Student: What surface of the target does this binder cover?

Tutor: A mostly helical patch on a nuclear transport factor 2 family protein, where hydrophobic side chains lie among glutamates and arginines. The binder, an 83-residue minibinder, rests its second and third helices against it. Every structure and binding effect we discuss is computed, not measured.

Student: The target sequence is: MGRNTETLQRFLALIESGAIEEALRLMDPEVVIHEAESLPYSGDFHGPEGFIRLAETVFGLATLSLSDVRLLEDGDTVISRSKAKFTARATGRVLETEVVELYTFRDARIIEIDAFYKDTHAVVEILRP

The starting binder is: SEEEQAEIEALFAEREALLEEYAEAVEAGASFEAKFRIIAKILRIILKLEDMDLTEEQEEEFAELRETVRDALAELMAEQRQQ

Each round mutates the parent, the best binder so far. In helix 3, R66 touches target E21 and sits near the like-charged target R25. Does R66H favour or disfavour binding?

Tutor: It is predicted to disfavour binding. H66 hydrogen-bonds to target E21, and binder E33 gains a salt bridge to target R89, but binder L43 and R44 lose their packing on target E21 and I52, respectively. Those losses may outweigh the gains.

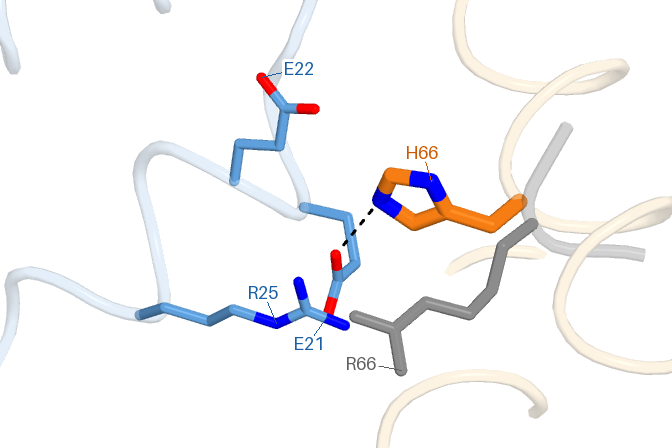
R66H beside target E21, E22 and R25, with the old side chain gray, the new one orange and target residues blue. In every panel, a dashed line is a polar contact in that particular model; the text counts only contacts that most of the models share.

Student: Suppose that same arginine were replaced through R66Y. What would happen?

Tutor: Predicted binding would probably weaken. Y66 lies against target E21 and R25 and hydrogen-bonds to the latter, while binder A40 leaves target E56. Removing the charge repulsion is apparently not enough to help.

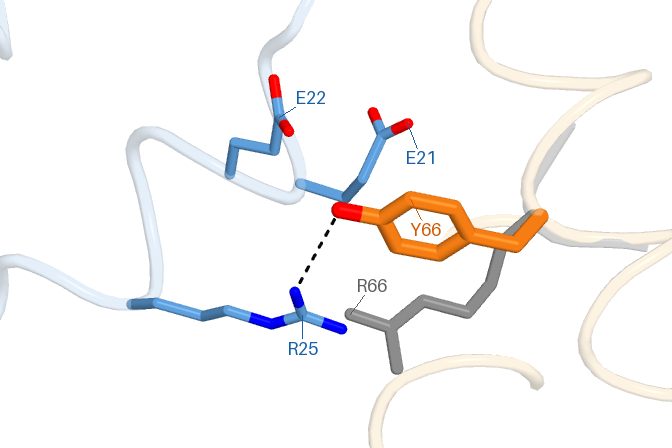
R66Y with target E21, E22 and R25.

Student: L73, in helix 3, rests on target I20. Following L73H, how does the binder compare with the parent?

Tutor: It is predicted to bind worse. H73 keeps that contact and hydrogen-bonds to the backbone of target G18, but binder F36 loses target I20 and binder M77 loses target G18. A polar ring may unsettle this hydrophobic cluster.

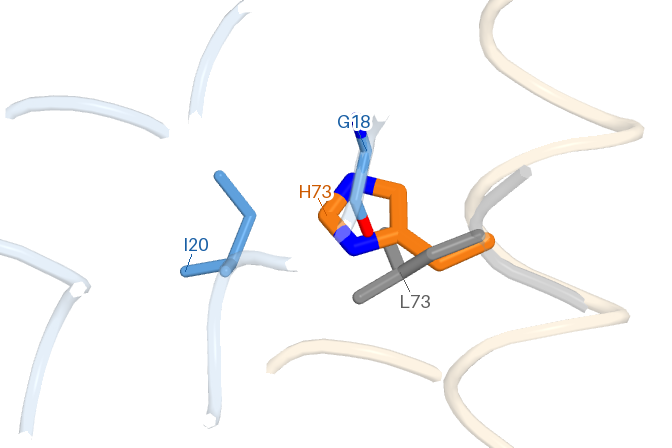
L73H with target G18 and I20.

Student: L43, in helix 2, contacts target E21 and I52. True or false: L43V makes a weaker binder.

Tutor: True, it is predicted to be far weaker. V43 reaches only target I52, while binder R44 and L47 lose that residue and binder F36 loses target I20. The shorter side chain seems to undermine the surrounding packing.

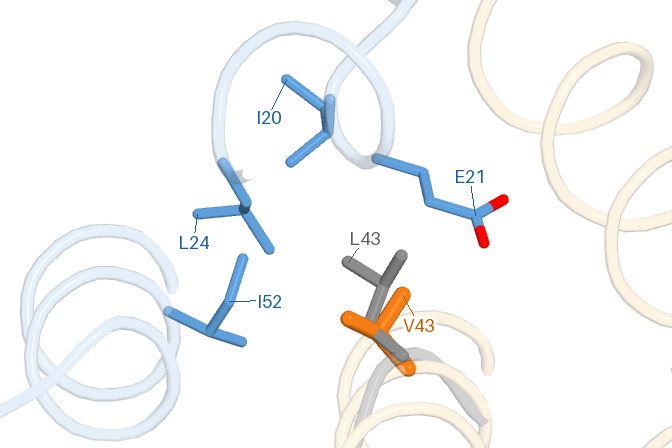
L43V with target I20, E21, L24 and I52.

Student: With L43K replacing the same leucine, is binding tightened or loosened?

Tutor: Greatly loosened, by the look of the prediction. No reliable binding arrangement emerges, so there are no new contacts to interpret. Lysine may fit the leucine's niche poorly, despite the nearby target glutamate.

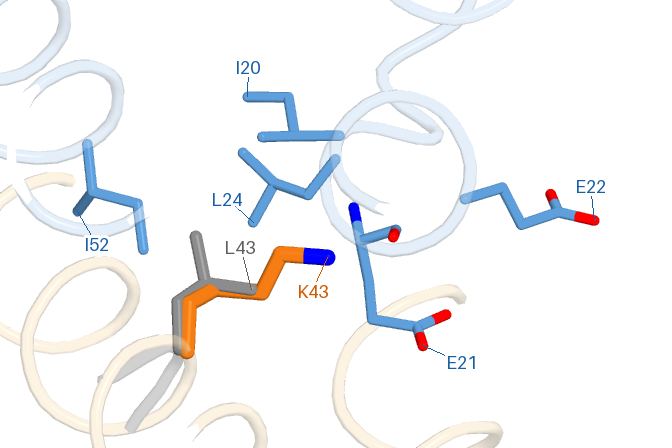
L43K laid onto the parent's pose, with target I20, E21, E22, L24 and I52.

Student: Q80, in helix 3, touches target T63 and hydrogen-bonds to target R89. Does Q80S favour binding?

Tutor: It disfavours binding in the model. Serine keeps the hydrogen bond but loses target T63, and binder F36, L47 and M77 each give up some packing. Glutamine's length probably matters along with its polar tip.

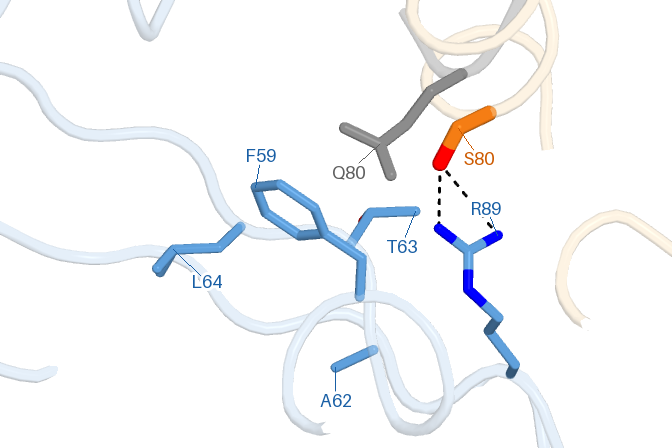
Q80S with target F59, A62, T63, L64 and R89.

Student: So the parent is still the starting design. Its M77, in helix 3, lies against target G18 and F59. What if we introduced M77F?

Tutor: Predicted binding would improve greatly, and this becomes the parent. F77 retains those partners and adds target S17. A broad, rigid ring likely covers the backbone around the target's glycine well while meeting its aromatic F59.

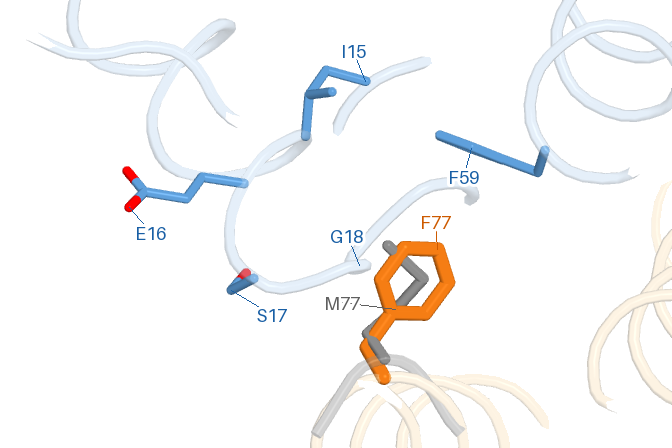
M77F with target I15, E16, S17, G18 and F59.

Student: F32, in helix 2, leans on target F59 and R89. How does F32Q compare with the parent?

Tutor: It is expected to bind worse. Q32 still touches target F59, as binder L76 now does, and hydrogen-bonds to target R89. That bond seems a poor trade for an aromatic face against the arginine.

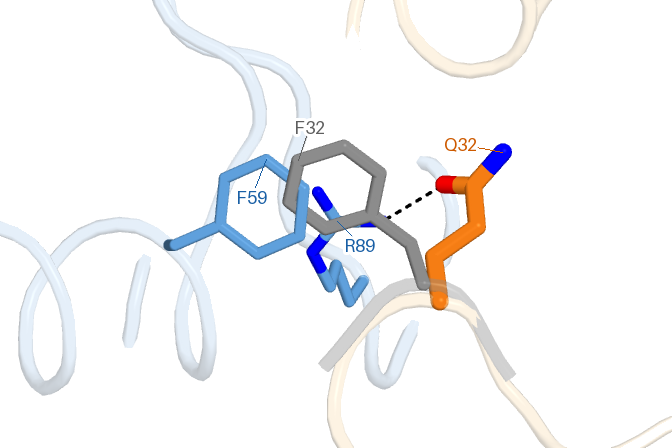
F32Q with target F59 and R89.

Student: Binder F77 covers target S17, G18 and F59. True or false: F77L weakens binding.

Tutor: True, modelled binding becomes much weaker. L77 only grazes target I15, E16 and G18. Binder R70 and L73 gain contacts, including a salt bridge from R70 to target E21, while binder L43 and I46 lose some. Leucine appears too small to span this patch.

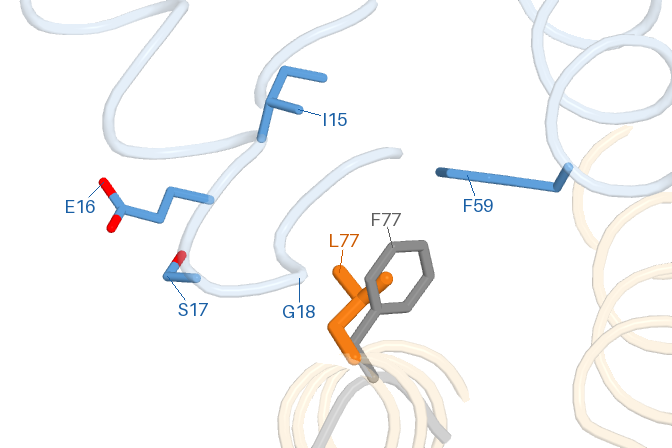
F77L with target I15, E16, S17, G18 and F59.

Student: With F77I in place of that ring, is binding tightened or loosened?

Tutor: Sharply loosened, according to the prediction. I77 keeps only target G18. Binder R81 gains target E16, but binder L43 loses target I20. Hydrophobicity without the ring's reach seems insufficient.

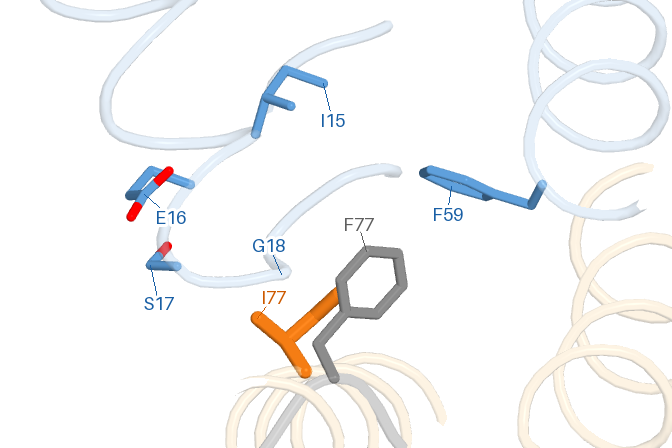
F77I with target I15, E16, S17, G18 and F59.

Student: In this parent, L43 touches target I20, E21 and I52. Does L43D favour or disfavour binding?

Tutor: It is predicted to do neither, so the parent stays. However, the binder adopts a different pose, where D43 touches and hydrogen-bonds to target T63 and forms a salt bridge with target R89. That is no evidence that aspartate suits the original niche.

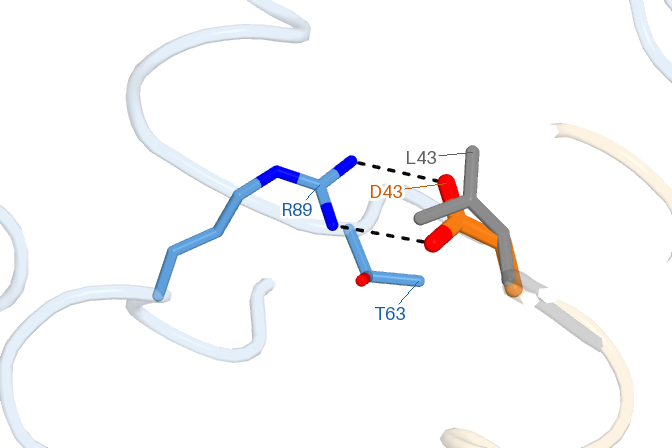
L43D with target T63 and R89, the old binder laid onto the new pose.

Student: E33, in helix 2, contacts target G60. Suppose E33P were introduced.

Tutor: Computed binding would likely improve, and the parent now carries M77F/E33P. P33 rests on target R89 as well as G60. Proline often disrupts helices but is tolerated near their start, as here, where it may stiffen the backbone and offer a compact packing surface.

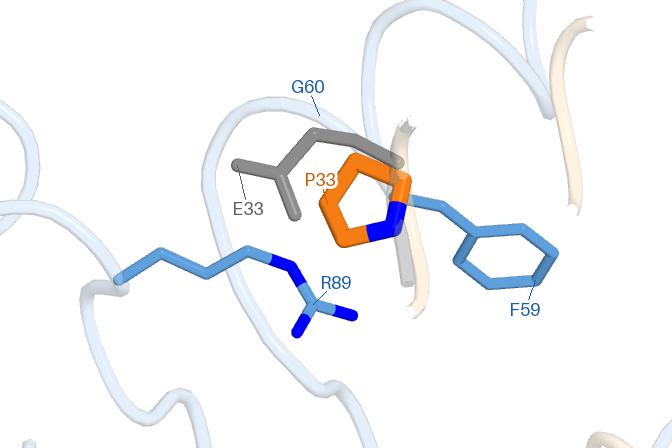
E33P with target F59, G60 and R89.

Student: E14, in helix 1, has no consistent target contact. Following E14K, how does the binder compare?

Tutor: It is predicted to bind comparably, and the mutation is not kept. K14 finds no lasting partner either, so the charge reversal is probably too distant to matter.

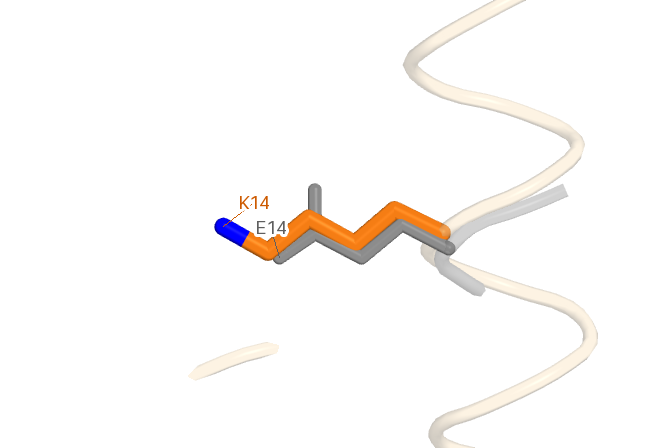
E14K, with no target residue close enough to be drawn.

Student: A74, in helix 3, just brushes target S17. True or false: A74S weakens binding.

Tutor: False; predicted binding barely shifts, and the parent stands. Serine makes the same glancing contact, its hydroxyl apparently adding little.

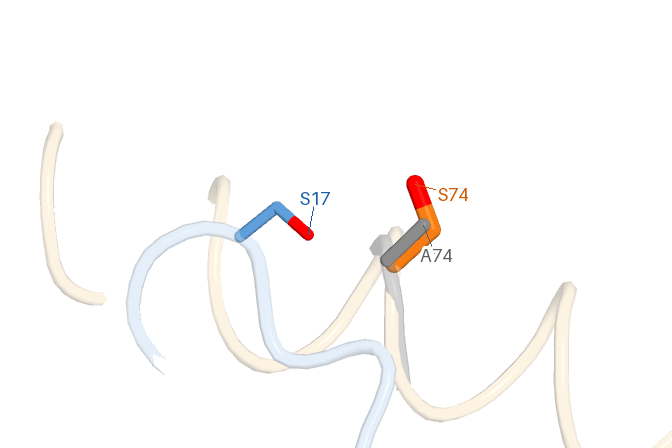
A74S with target S17.

Student: L47, in helix 2, nestles against target P48, E49 and I52. Does L47H tighten or loosen binding?

Tutor: It loosens modelled binding severely. H47 retains only target P48. A flat, polar ring presumably cannot reproduce leucine's fit against this target helix.

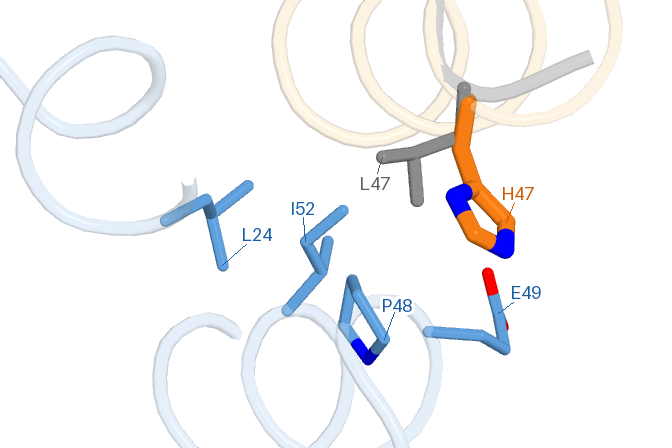
L47H with target L24, P48, E49 and I52.

Student: R70, in helix 3, lies against target E22. Does R70L favour binding?

Tutor: It neither favours nor disfavours predicted binding, so arginine stays. L70 touches target A19 instead, perhaps exchanging one modest contact for another.

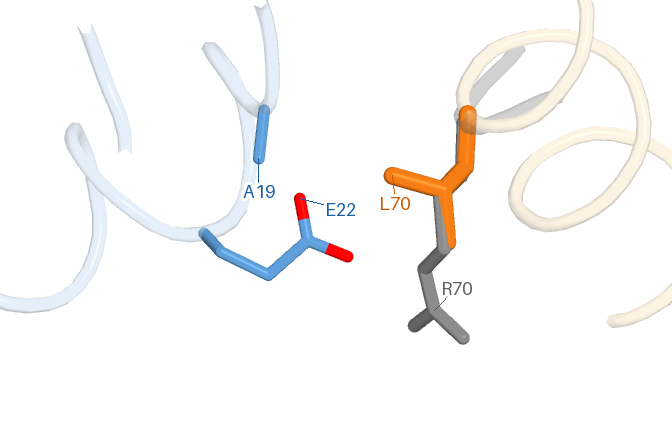
R70L with target A19 and E22.

Student: Binder R66 now forms a salt bridge with target E21 and touches the like-charged target R25. What would R66Y do in this parent?

Tutor: Probably little at all to predicted binding, and it is not adopted. Y66 contacts target E21, E22 and R25, hydrogen-bonding to R25 and the E21 backbone. Binder R70 shifts from target E22 to E21, while binder I46 loses its packing there and binder E50 its repulsion. These changes may cancel. The same mutation was unfavourable earlier, so context seems to matter.

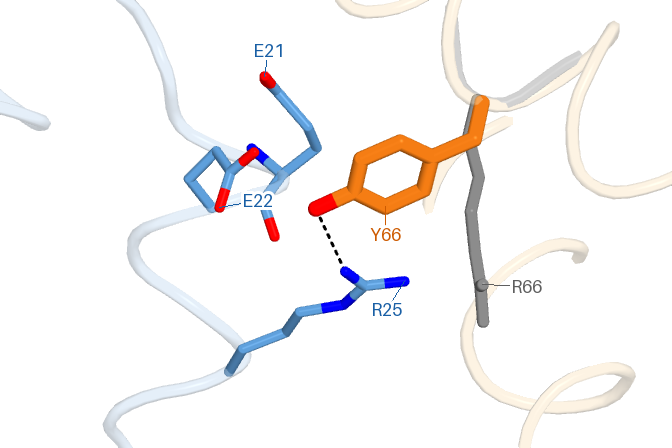
R66Y with target E21, E22 and R25.

Student: Binder F77 still spans target S17, G18 and F59. Following F77I, how does the binder compare with this parent?

Tutor: It is predicted to bind worse, though the drop is smaller than before. I77 again keeps only target G18, suggesting the same lack of reach. Binder F36 gains target I20 and binder R81 gains target E16, while binder R70 loses target E22. The contacts don't clearly explain the milder penalty.

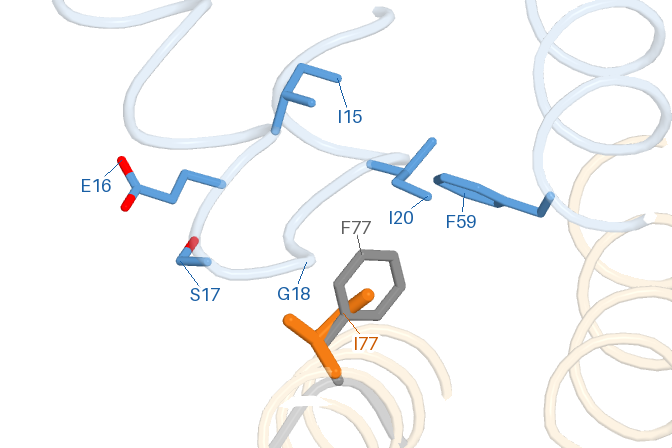
F77I with target I15, E16, S17, G18, I20 and F59.

Student: Which design comes out best overall?

Tutor: The one carrying M77F/E33P, which has a confidently modelled interface and is predicted to bind far better than the start. Its sequence is: SEEEQAEIEALFAEREALLEEYAEAVEAGASFPAKFRIIAKILRIILKLEDMDLTEEQEEEFAELRETVRDALAELFAEQRQQ

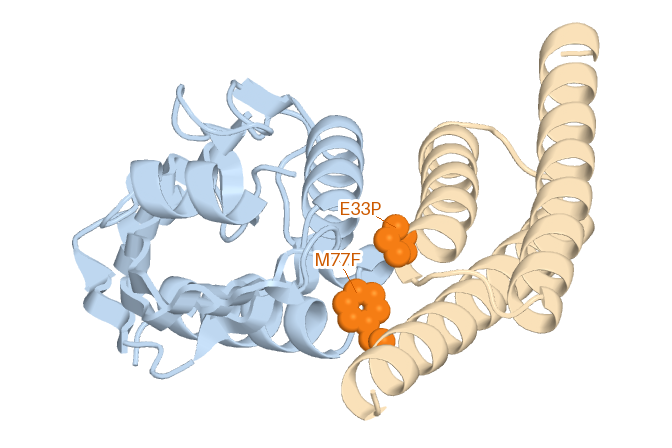
The final complex, with the target pale blue, the binder pale orange and the side chains changed by M77F/E33P as orange spheres.

Student: What does this target want from a binder?

Tutor: The predictions favour well-fitted hydrophobic side chains on helices 2 and 3. Binder position 77 does best with phenylalanine, spanning target S17, G18 and F59. In this pose, leucines suit binder positions 43, 47 and 73, which together cover target I20, I52 and their neighbours. Near the start of helix 2, the predictions prefer binder F32 and P33 against target F59, G60 and R89, while binder Q80 supplies the length to touch target T63 and a hydrogen bond to target R89. Binder F36 also rests on target F59, and binder R44 forms salt bridges with target E49 and E56, though neither was varied.

The substitutions at binder positions 14, 66, 70 and 74 bring no predicted gain. The models argue against leucine or isoleucine at 77, valine or lysine at 43, histidine at 47 or 73, glutamine at 32 and serine at 80. On this surface, they favour keeping close packing over trading it for a new hydrogen bond.